The target is a small ubiquitin-related modifier (SUMO) from Papaver, the poppy genus. The site lies along an exposed β-strand and the helix beside it, and the binder is a 67-residue miniprotein. All structures and changes in binding here come from computation, not experiment.

Target sequence: MGFGLRNRTCLPTNMSGVVVAEGSSSHVHITVKSNCVGDEVFFRMKRNSLLSKLINAYCELKGIQIVPSTFNTIRFVYDGTRIKPEDTPNQLGMENGAEIDCIVELIGGGY

Starting binder: MKIKYRAEFIIIYPDNDKNGDGGYIELTRSSDSFEDALKYIYNLKEIFKKSEKKYKFKARIRKIEVQ

Computed backbone of the complex, before any changes:
């Protein structure tokens, strides 16, 4: 049981306190937005980690179940391109502040 | 001076999911009060604890001073 991973990193201060260790160069901050649902969700992950992890966590948080019947109703888009399960932030050129759109399309037609 | 509390919820993937990348992803949120940050953490714990995927996770709240 690991309570409180104590990195003890200083609080991010105004600029003068965060210097060399922009160390987040191995990590990226990503925001997921939805066209239908609530608040943005903020993630931090390694640049070489699979975005499927982010997608799965987002779906757990929002109560979204991706099954064959909903496969085409929910997609995650970055910079106009649908994110594939095997993509990584590096492969898509994501930098801090990257925004992913979670797009929910209604099935059944009539628009 | 303003103080914020950043909830950090870390999801740990066993065996790096065979992709070798270390297996961490973090959900974060900054709140004006410690209680709000704690509520976010508690809500996430309930969600991921109920998941059939048996997530392993850690959580912390960091006090942040902002301009």
């Amino acid at each position: 049981m690991g309570f409180g991973l104590r990195n003890r990193t200083c609080l991010p201060t105004n600029m003068s306190g965060v210097v060399v260790a922009e160390g987040s160069s191995s990590h990226v901050h990503i925001t997921v937005k939805s066209n239908c649902v609530g608040d943005e969700v903020f993630f931090r992950m390694k640049r070489n980690s699979l975005l499927s992890k982010l997608i799965n966590a987002y779906c757990e948080l929002k109560g979204i179940q991706i099954v064959p019947s909903t496969f085409n109703t929910i997609r995650f888009v970055y910079d106009g391109t649908r994110i594939k399960p095997e993509d990584t932030p590096n492969q898509l050129g994501m930098e801090n502040g990257a925004e992913i759109d979670c797009i929910v399309e209604l099935i059944g037609g009539g628009y | 001076m303003k103080i914020k509390y950043r909830a950090e919820f870390i999801i740990i993937y066993p065996d790096n999911d065979k992709n070798g990348d270390g297996g961490y992803i973090e959900l974060t949120r900054s709140s004006d009060s410690f209680e709000d940050a704690l509520k976010y953490i508690y809500n996430l714990k309930e969600i991921f604890k109920k998941s059939e995927k048996k997530y392993k996770f850690k959580a912390r709240i960091r006090k942040i001073e902002v301009q």

Each mutant is built on and compared with the reference, the best design up to that point. Target residues are identified as such; all others are the binder's.

## Mutant 1

With arginine in place of Ile10, glutamate in place of Lys58 and serine in place of Ala59, the binder should hold the target more tightly than the starting design. None of these strand positions had a steady contact, and Arg10 now sits near the like-charged target Arg44. Asp17 gains a salt bridge to target Lys53, so the benefit may be indirect. This becomes the reference.

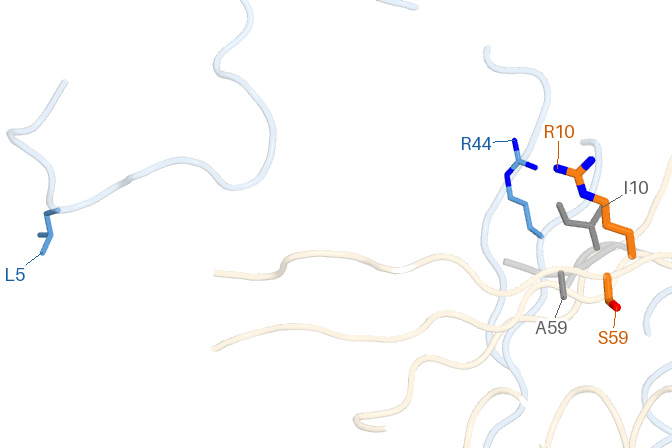
Arginine in place of Ile10 and serine in place of Ala59 near target Leu5 and Arg44, with old side chains gray, new ones orange and target residues blue. Each close-up shows one of several predicted models, with close polar atoms joined by dashes; the discussion ignores those that don't recur across predictions.

## Mutant 2

Alanine in place of Leu27, lysine in place of Ile47 and asparagine in place of the binder's Lys53 are predicted to be strongly unfavorable. No reliable bound arrangement emerges. Leu27 rested on target Phe43 and Ile47 on target Leu61, so shrinking one and charging the other plausibly undermines the hydrophobic contact.

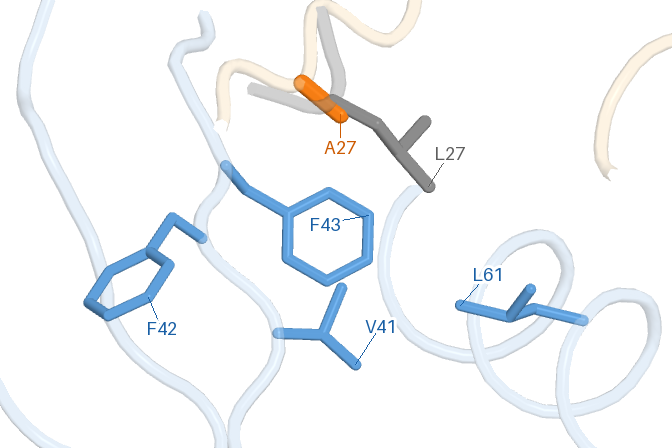
Alanine in place of Leu27, overlaid on the reference pose, near target Phe43 and Leu61.

## Mutant 3

Predicted affinity improves with leucine in place of both Ile11 and Thr28. Position 11 still only grazes target Ala57. Leu28, in the second strand, keeps the backbone hydrogen bond to target Phe42 and adds packing against target Arg44, whose long aliphatic stem suits a nonpolar neighbor. Tyr24 and Tyr55 gain hydrogen bonds to target His27 and Glu60, respectively. Both substitutions are carried forward.

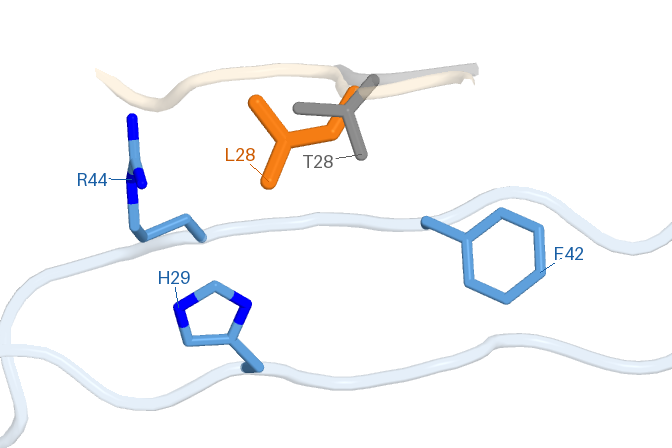
Leucine in place of Thr28 beside target His29, Phe42 and Arg44.

## Mutant 4

The mutant with lysine in place of Tyr13 and tryptophan in place of Leu27 is computed to be sharply affinity-lowering. Its position on the target is uncertain. Lysine puts a positive charge where a loop tyrosine lay against target Lys53, and tryptophan may be too bulky beside target Phe43.

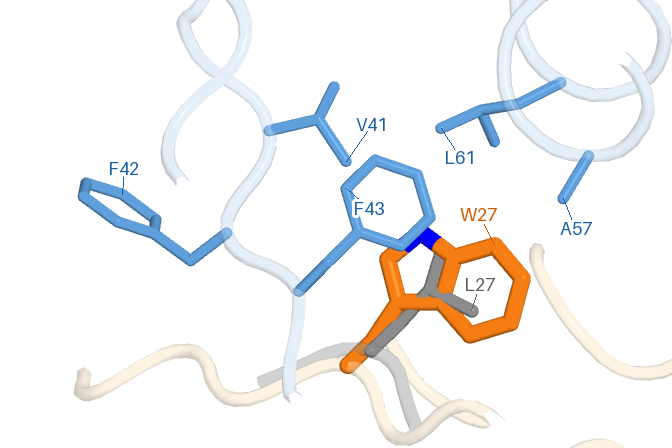
Tryptophan in place of Leu27, overlaid on the reference pose, near target Val41, Phe43 and Ala57.

## Mutant 5

With tryptophan in place of Leu28 and methionine in place of Leu44, modelled association is disfavored relative to the reference. Trp28 spreads across target His29, Phe42, Phe43 and Arg44, and Met44 packs on target Leu61, which leucine only brushed. However, the binder shifts and Tyr24 loses its hydrogen bond, perhaps offsetting the extra packing.

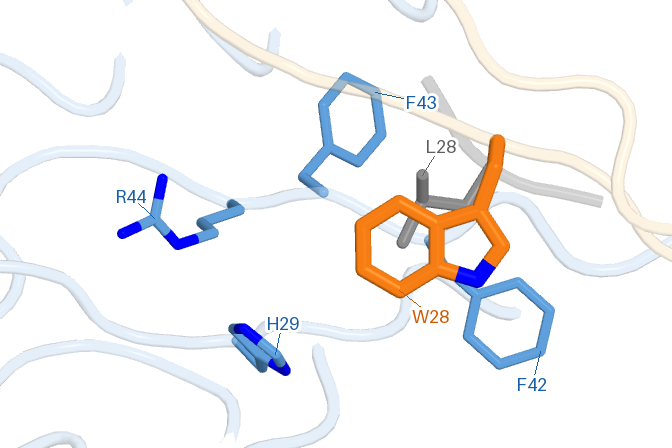
Tryptophan in place of Leu28 near target His29, Phe42 and Arg44, with the old binder overlaid on the new pose.

## Mutant 6

For proline in place of Asp21 and valine in place of Ile25, the prediction is improved binding. The loop proline gives up contact with target Lys46, while valine keeps target Phe43 and Lys53 but no longer reaches target Met45. The binder resettles, with Tyr13 hydrogen-bonding to target Asn56 and Asn19 to target Ser52. These new links to the helix may explain the gain. This is the new reference.

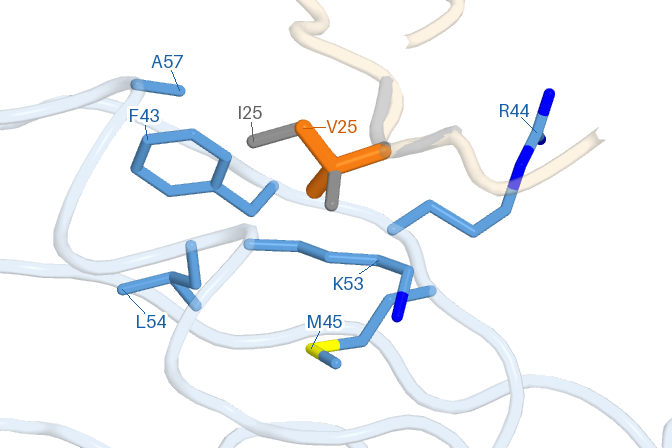
Valine in place of Ile25 near target Phe43, Met45 and Lys53, with the old binder overlaid on the new pose.

## Mutant 7

Phenylalanine in place of Tyr24, with isoleucine in place of Leu28, should bind far less tightly than the reference. Ile28 keeps leucine's contacts, but Phe24 lacks the hydroxyl that bonded to target His27. The binder moves, and the Tyr13 and Asn19 links to target Asn56 and Ser52 break, suggesting that the strand and helix contacts depend on each other.

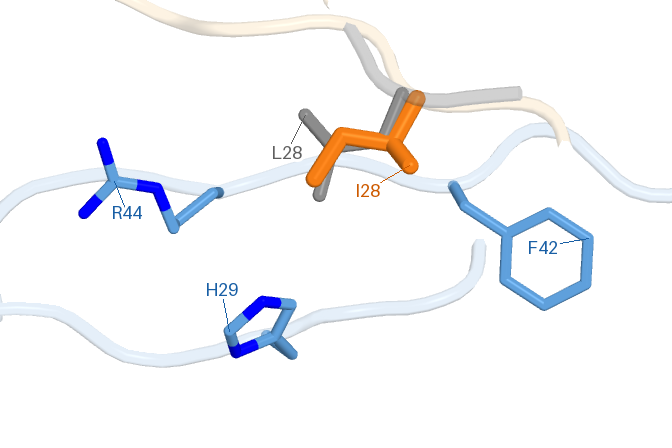
Isoleucine in place of Leu28 beside target His29, Phe42 and Arg44.

## Mutant 8

Valine in place of Phe48 and methionine in place of Tyr55 are modelled as highly unfavorable. From the binder's helix, Phe48 covered target Ala57, Glu60 and Leu61; the short valine makes no steady contact. Met55 still leans on target Glu60 but cannot reproduce tyrosine's hydrogen bonds to it and to target Asn56.

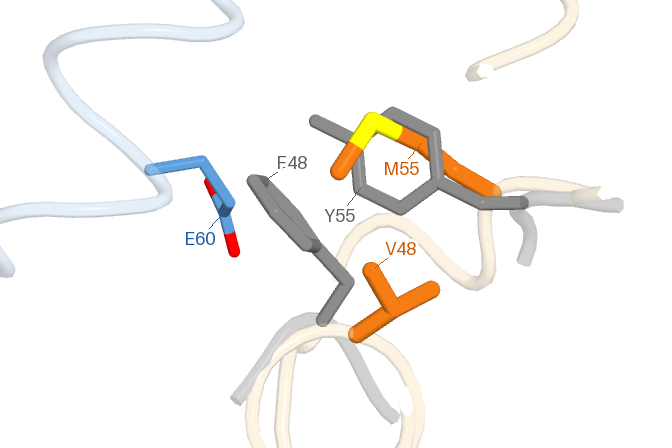
Methionine in place of Tyr55 and valine in place of Phe48 near target Glu60, with the old binder overlaid on the new pose.

## Mutant 9

Expected affinity falls steeply with phenylalanine in place of Arg60 and tryptophan in place of Arg62. This removes a like charge near target Arg44, and Trp62 finds target Arg6 and Arg8. Yet Tyr13 and Tyr55 both lose target Asn56, so the third-strand aromatics may draw the binder away from better contacts.

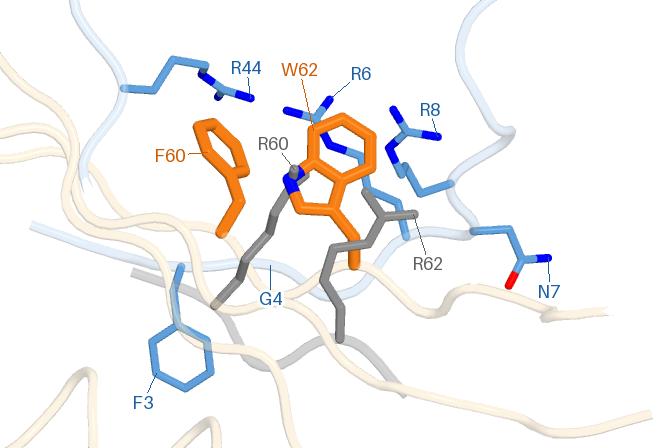
Phenylalanine in place of Arg60 and tryptophan in place of Arg62 near target Phe3, Arg6, Arg8 and Arg44.

## Mutant 10

Glutamine in place of the binder's Arg6, with isoleucine in place of Leu27, is predicted to lower affinity. Gln6 removes a positive charge near target Arg44, and Ile27 still meets target Phe43. Its β-branched shape may seat differently, however: the binder shifts and loses hydrogen bonds to target Ser52 and Asn56.

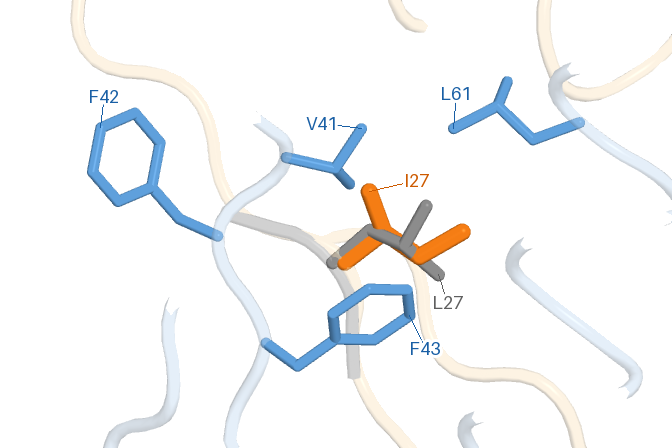
Isoleucine in place of Leu27 near target Val41, Phe43 and Leu61.

## Mutant 11

For the binder carrying phenylalanine in place of Leu44, isoleucine in place of Tyr55 and glutamine in place of Arg60, computed association is weaker than for the reference. Phe44 packs against target Leu61, and Gln60 removes a like charge near target Arg44. Neither appears to compensate for Ile55, which loses tyrosine's hold on target Asn56 and Glu60.

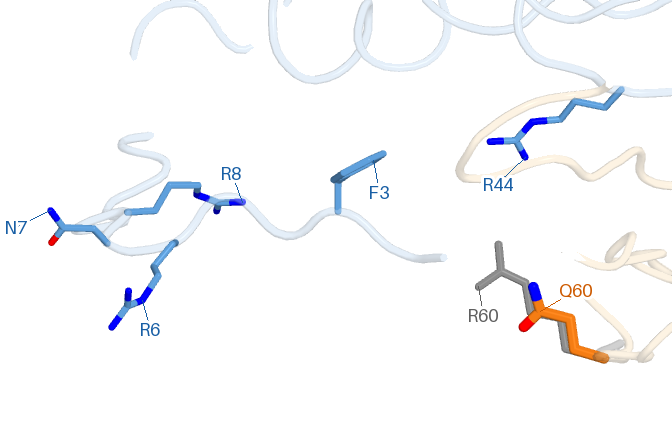
Glutamine in place of Arg60 near target Arg6 and Arg44.

## Mutant 12

The prediction for histidine in place of Arg10 and arginine in place of Tyr13 is severely impaired binding. Position 10 has no steady contact either way. Tyr13 packed on target Lys53 and Asn56, hydrogen-bonding to the former's backbone and to the latter. Arg13 merely grazes that lysine, whose charge probably repels it.

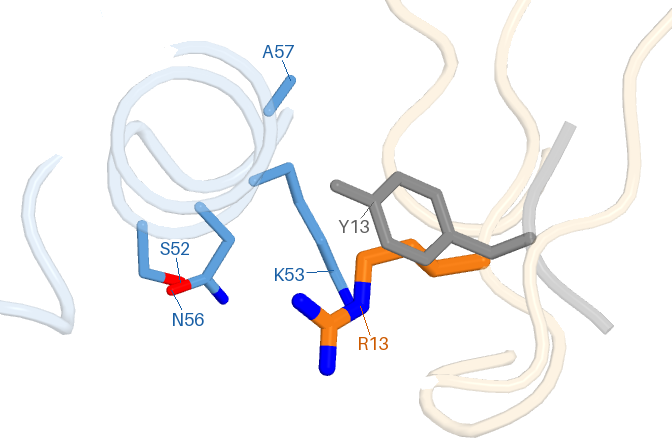
Arginine in place of Tyr13 near target Lys53 and Asn56.

## Mutant 13

Aspartate in place of Glu8, with asparagine in place of Tyr55, should bind less tightly than the reference. Both side chains are polar but seem too short: Asp8 loses the salt bridge to target Arg44, and Asn55 loses target Asn56 and Glu60. New hydrogen bonds from Asn19 and the Pro21 backbone apparently do not make up for this.

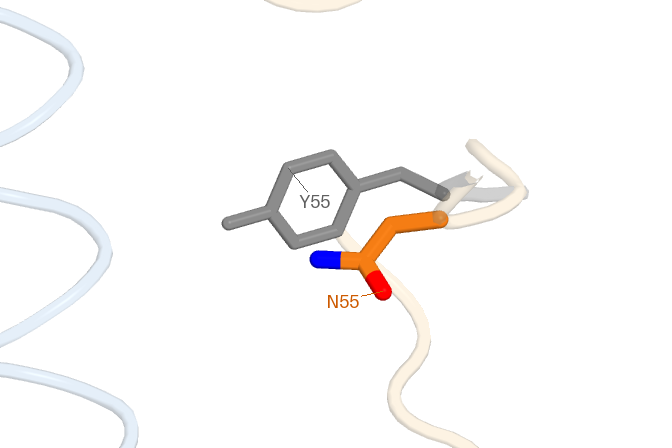
Asparagine in place of Tyr55, with the old binder overlaid on the new pose and no target residue close enough to draw.

## Mutant 14

Serine in place of Leu11 and phenylalanine in place of Leu27 are computed to be very unfavorable. Ser11 largely gives up leucine's packing on target Ala57. Phe27 reaches beyond target Phe43 to target Val41, Ala57 and Leu61, but its bulk may displace the binder, as Asn19 loses target Ser52 and Lys53.

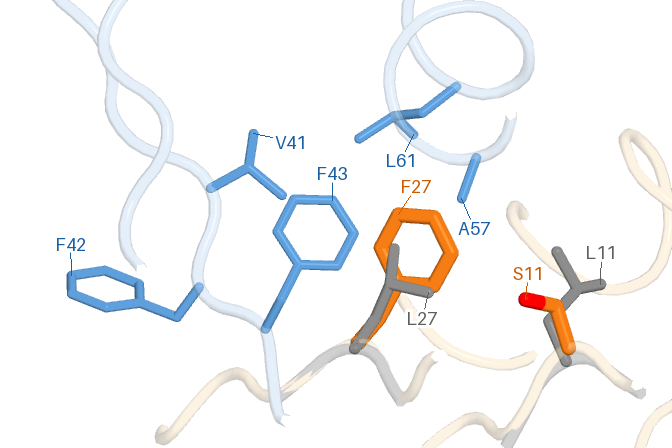
Phenylalanine in place of Leu27 and serine in place of Leu11 near target Phe43, Ala57 and Leu61.

## Mutant 15

Modelled affinity is reduced with glutamate in place of Leu28 and lysine in place of Arg29. Glu28 keeps the backbone bond to target Phe42 but neither packs on nor forms a salt bridge with target Arg44. Lys29 loses only a faint touch on target Glu40, making the lost leucine packing the likelier cause.

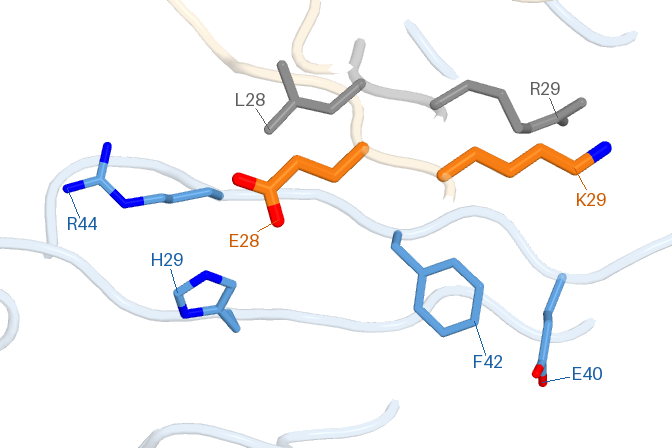
Glutamate in place of Leu28 and lysine in place of Arg29 near target Glu40, Phe42 and Arg44.

## Mutant 16

Alanine in place of Arg10, with tryptophan in place of Tyr24, is expected to lower affinity greatly. Position 10 remains out of steady contact. Trp24 lies against target His27 without tyrosine's hydrogen bond or its packing on target Lys46. As with phenylalanine here, the Tyr13 and Asn19 links to target Asn56 and Ser52 disappear, which points to a role for the hydroxyl.

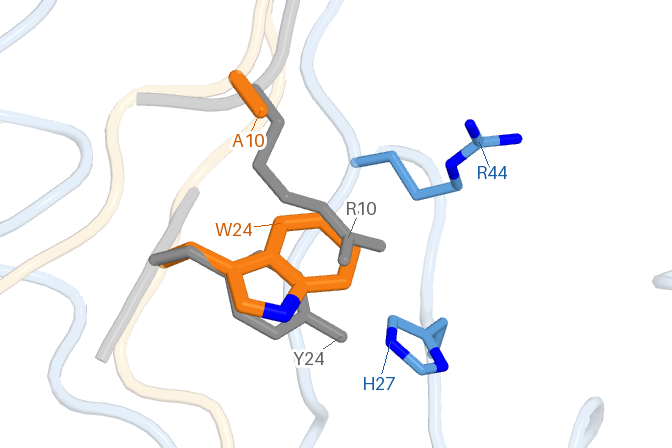
Tryptophan in place of Tyr24 and alanine in place of Arg10 near target His27 and Arg44, with the old binder overlaid on the new pose.

## Mutant 17

With tryptophan in place of Ser51 and lysine in place of Tyr55, predicted association is less favorable than for the reference. Both loop residues hydrogen-bonded to target Glu60; now Trp51 packs on it and Lys55 forms a salt bridge. The charges match, but Tyr13 and position 55 both lose target Asn56, which may cost more.

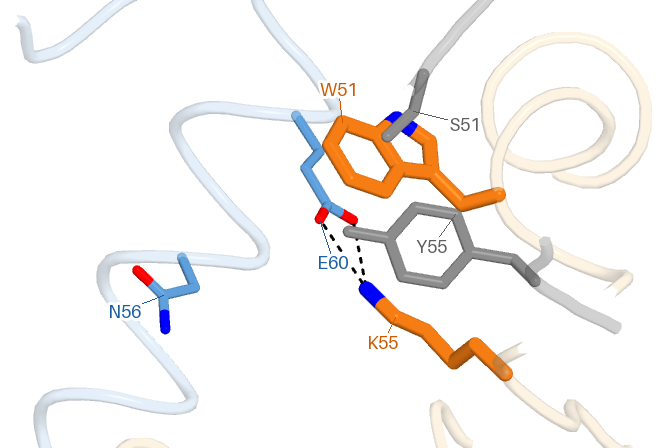
Lysine in place of Tyr55 and tryptophan in place of Ser51 near target Asn56 and Glu60.

## Mutant 18

Tryptophan in place of both Glu8 and Glu26 gives a prediction of greatly impaired binding. Both salt bridges to target Arg44 vanish, and the binder docks differently. The backbone of position 26 now pairs with target Phe42 instead of target Arg44, suggesting that the glutamates help set the strand register.

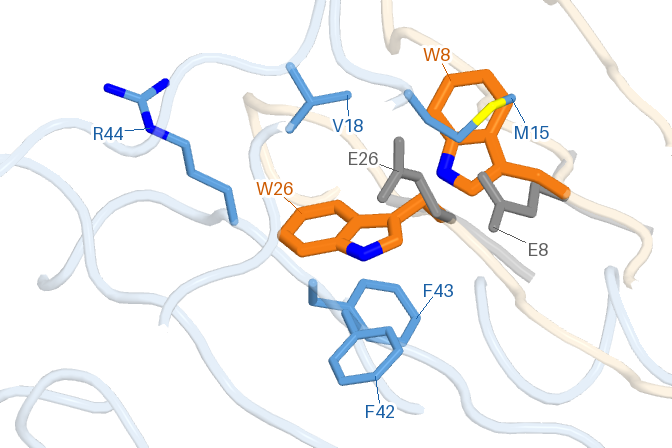
Tryptophan in place of Glu8 and Glu26 near target Met15, Val18, Phe42 and Arg44, with the old binder overlaid on the new pose.

## The resulting design

The best design is mutant 6, which also carries the substitutions of mutants 1 and 3. It is predicted to bind far better than the starting binder, with a confidently modelled interface.

Final binder: MKIKYRAEFRLIYPDNDKNGPGGYVELLRSSDSFEDALKYIYNLKEIFKKSEKKYKFESRIRKIEVQ

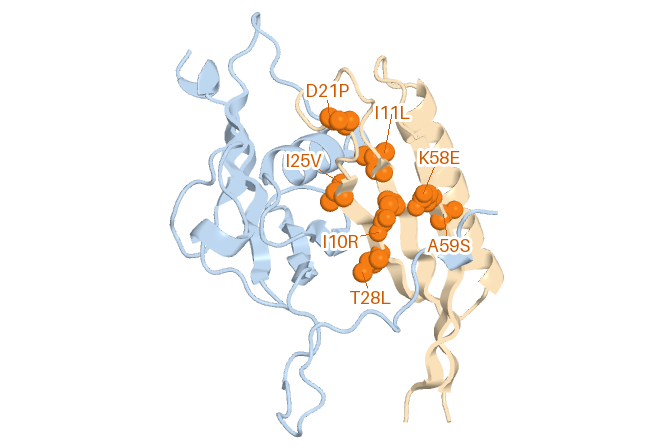
The final complex, with the target pale blue, the binder pale orange and side chains that differ from the start as orange spheres.

## What the target wants

Because substitutions came in groups, preferences at single positions are inferences. The predictions favor a binder strand that pairs with target Arg44 and Phe42 through the backbone of positions 26 and 28. Glutamates at 8 and 26 meet the charge of target Arg44, and Leu28 packs against it. Target Phe43 suits moderate aliphatic side chains, Val25 and Leu27, while Leu11, Ile47 and Phe48 cover target Ala57 and Leu61.

Around this core, the predictions favor hydrogen bonds: Tyr24 to target His27, Asn19 to target Ser52, Ser51 to target Glu60, Tyr13 to target Asn56, and Tyr55 to target Asn56 and Glu60. They argue against replacing these tyrosines, especially with a positive charge beside target Lys53, and against shortening the glutamates or shrinking the hydrophobic core. Added aromatic bulk is also disfavored, even where it makes more contacts, as it often comes with a shifted binder and lost hydrogen bonds to the target's helix.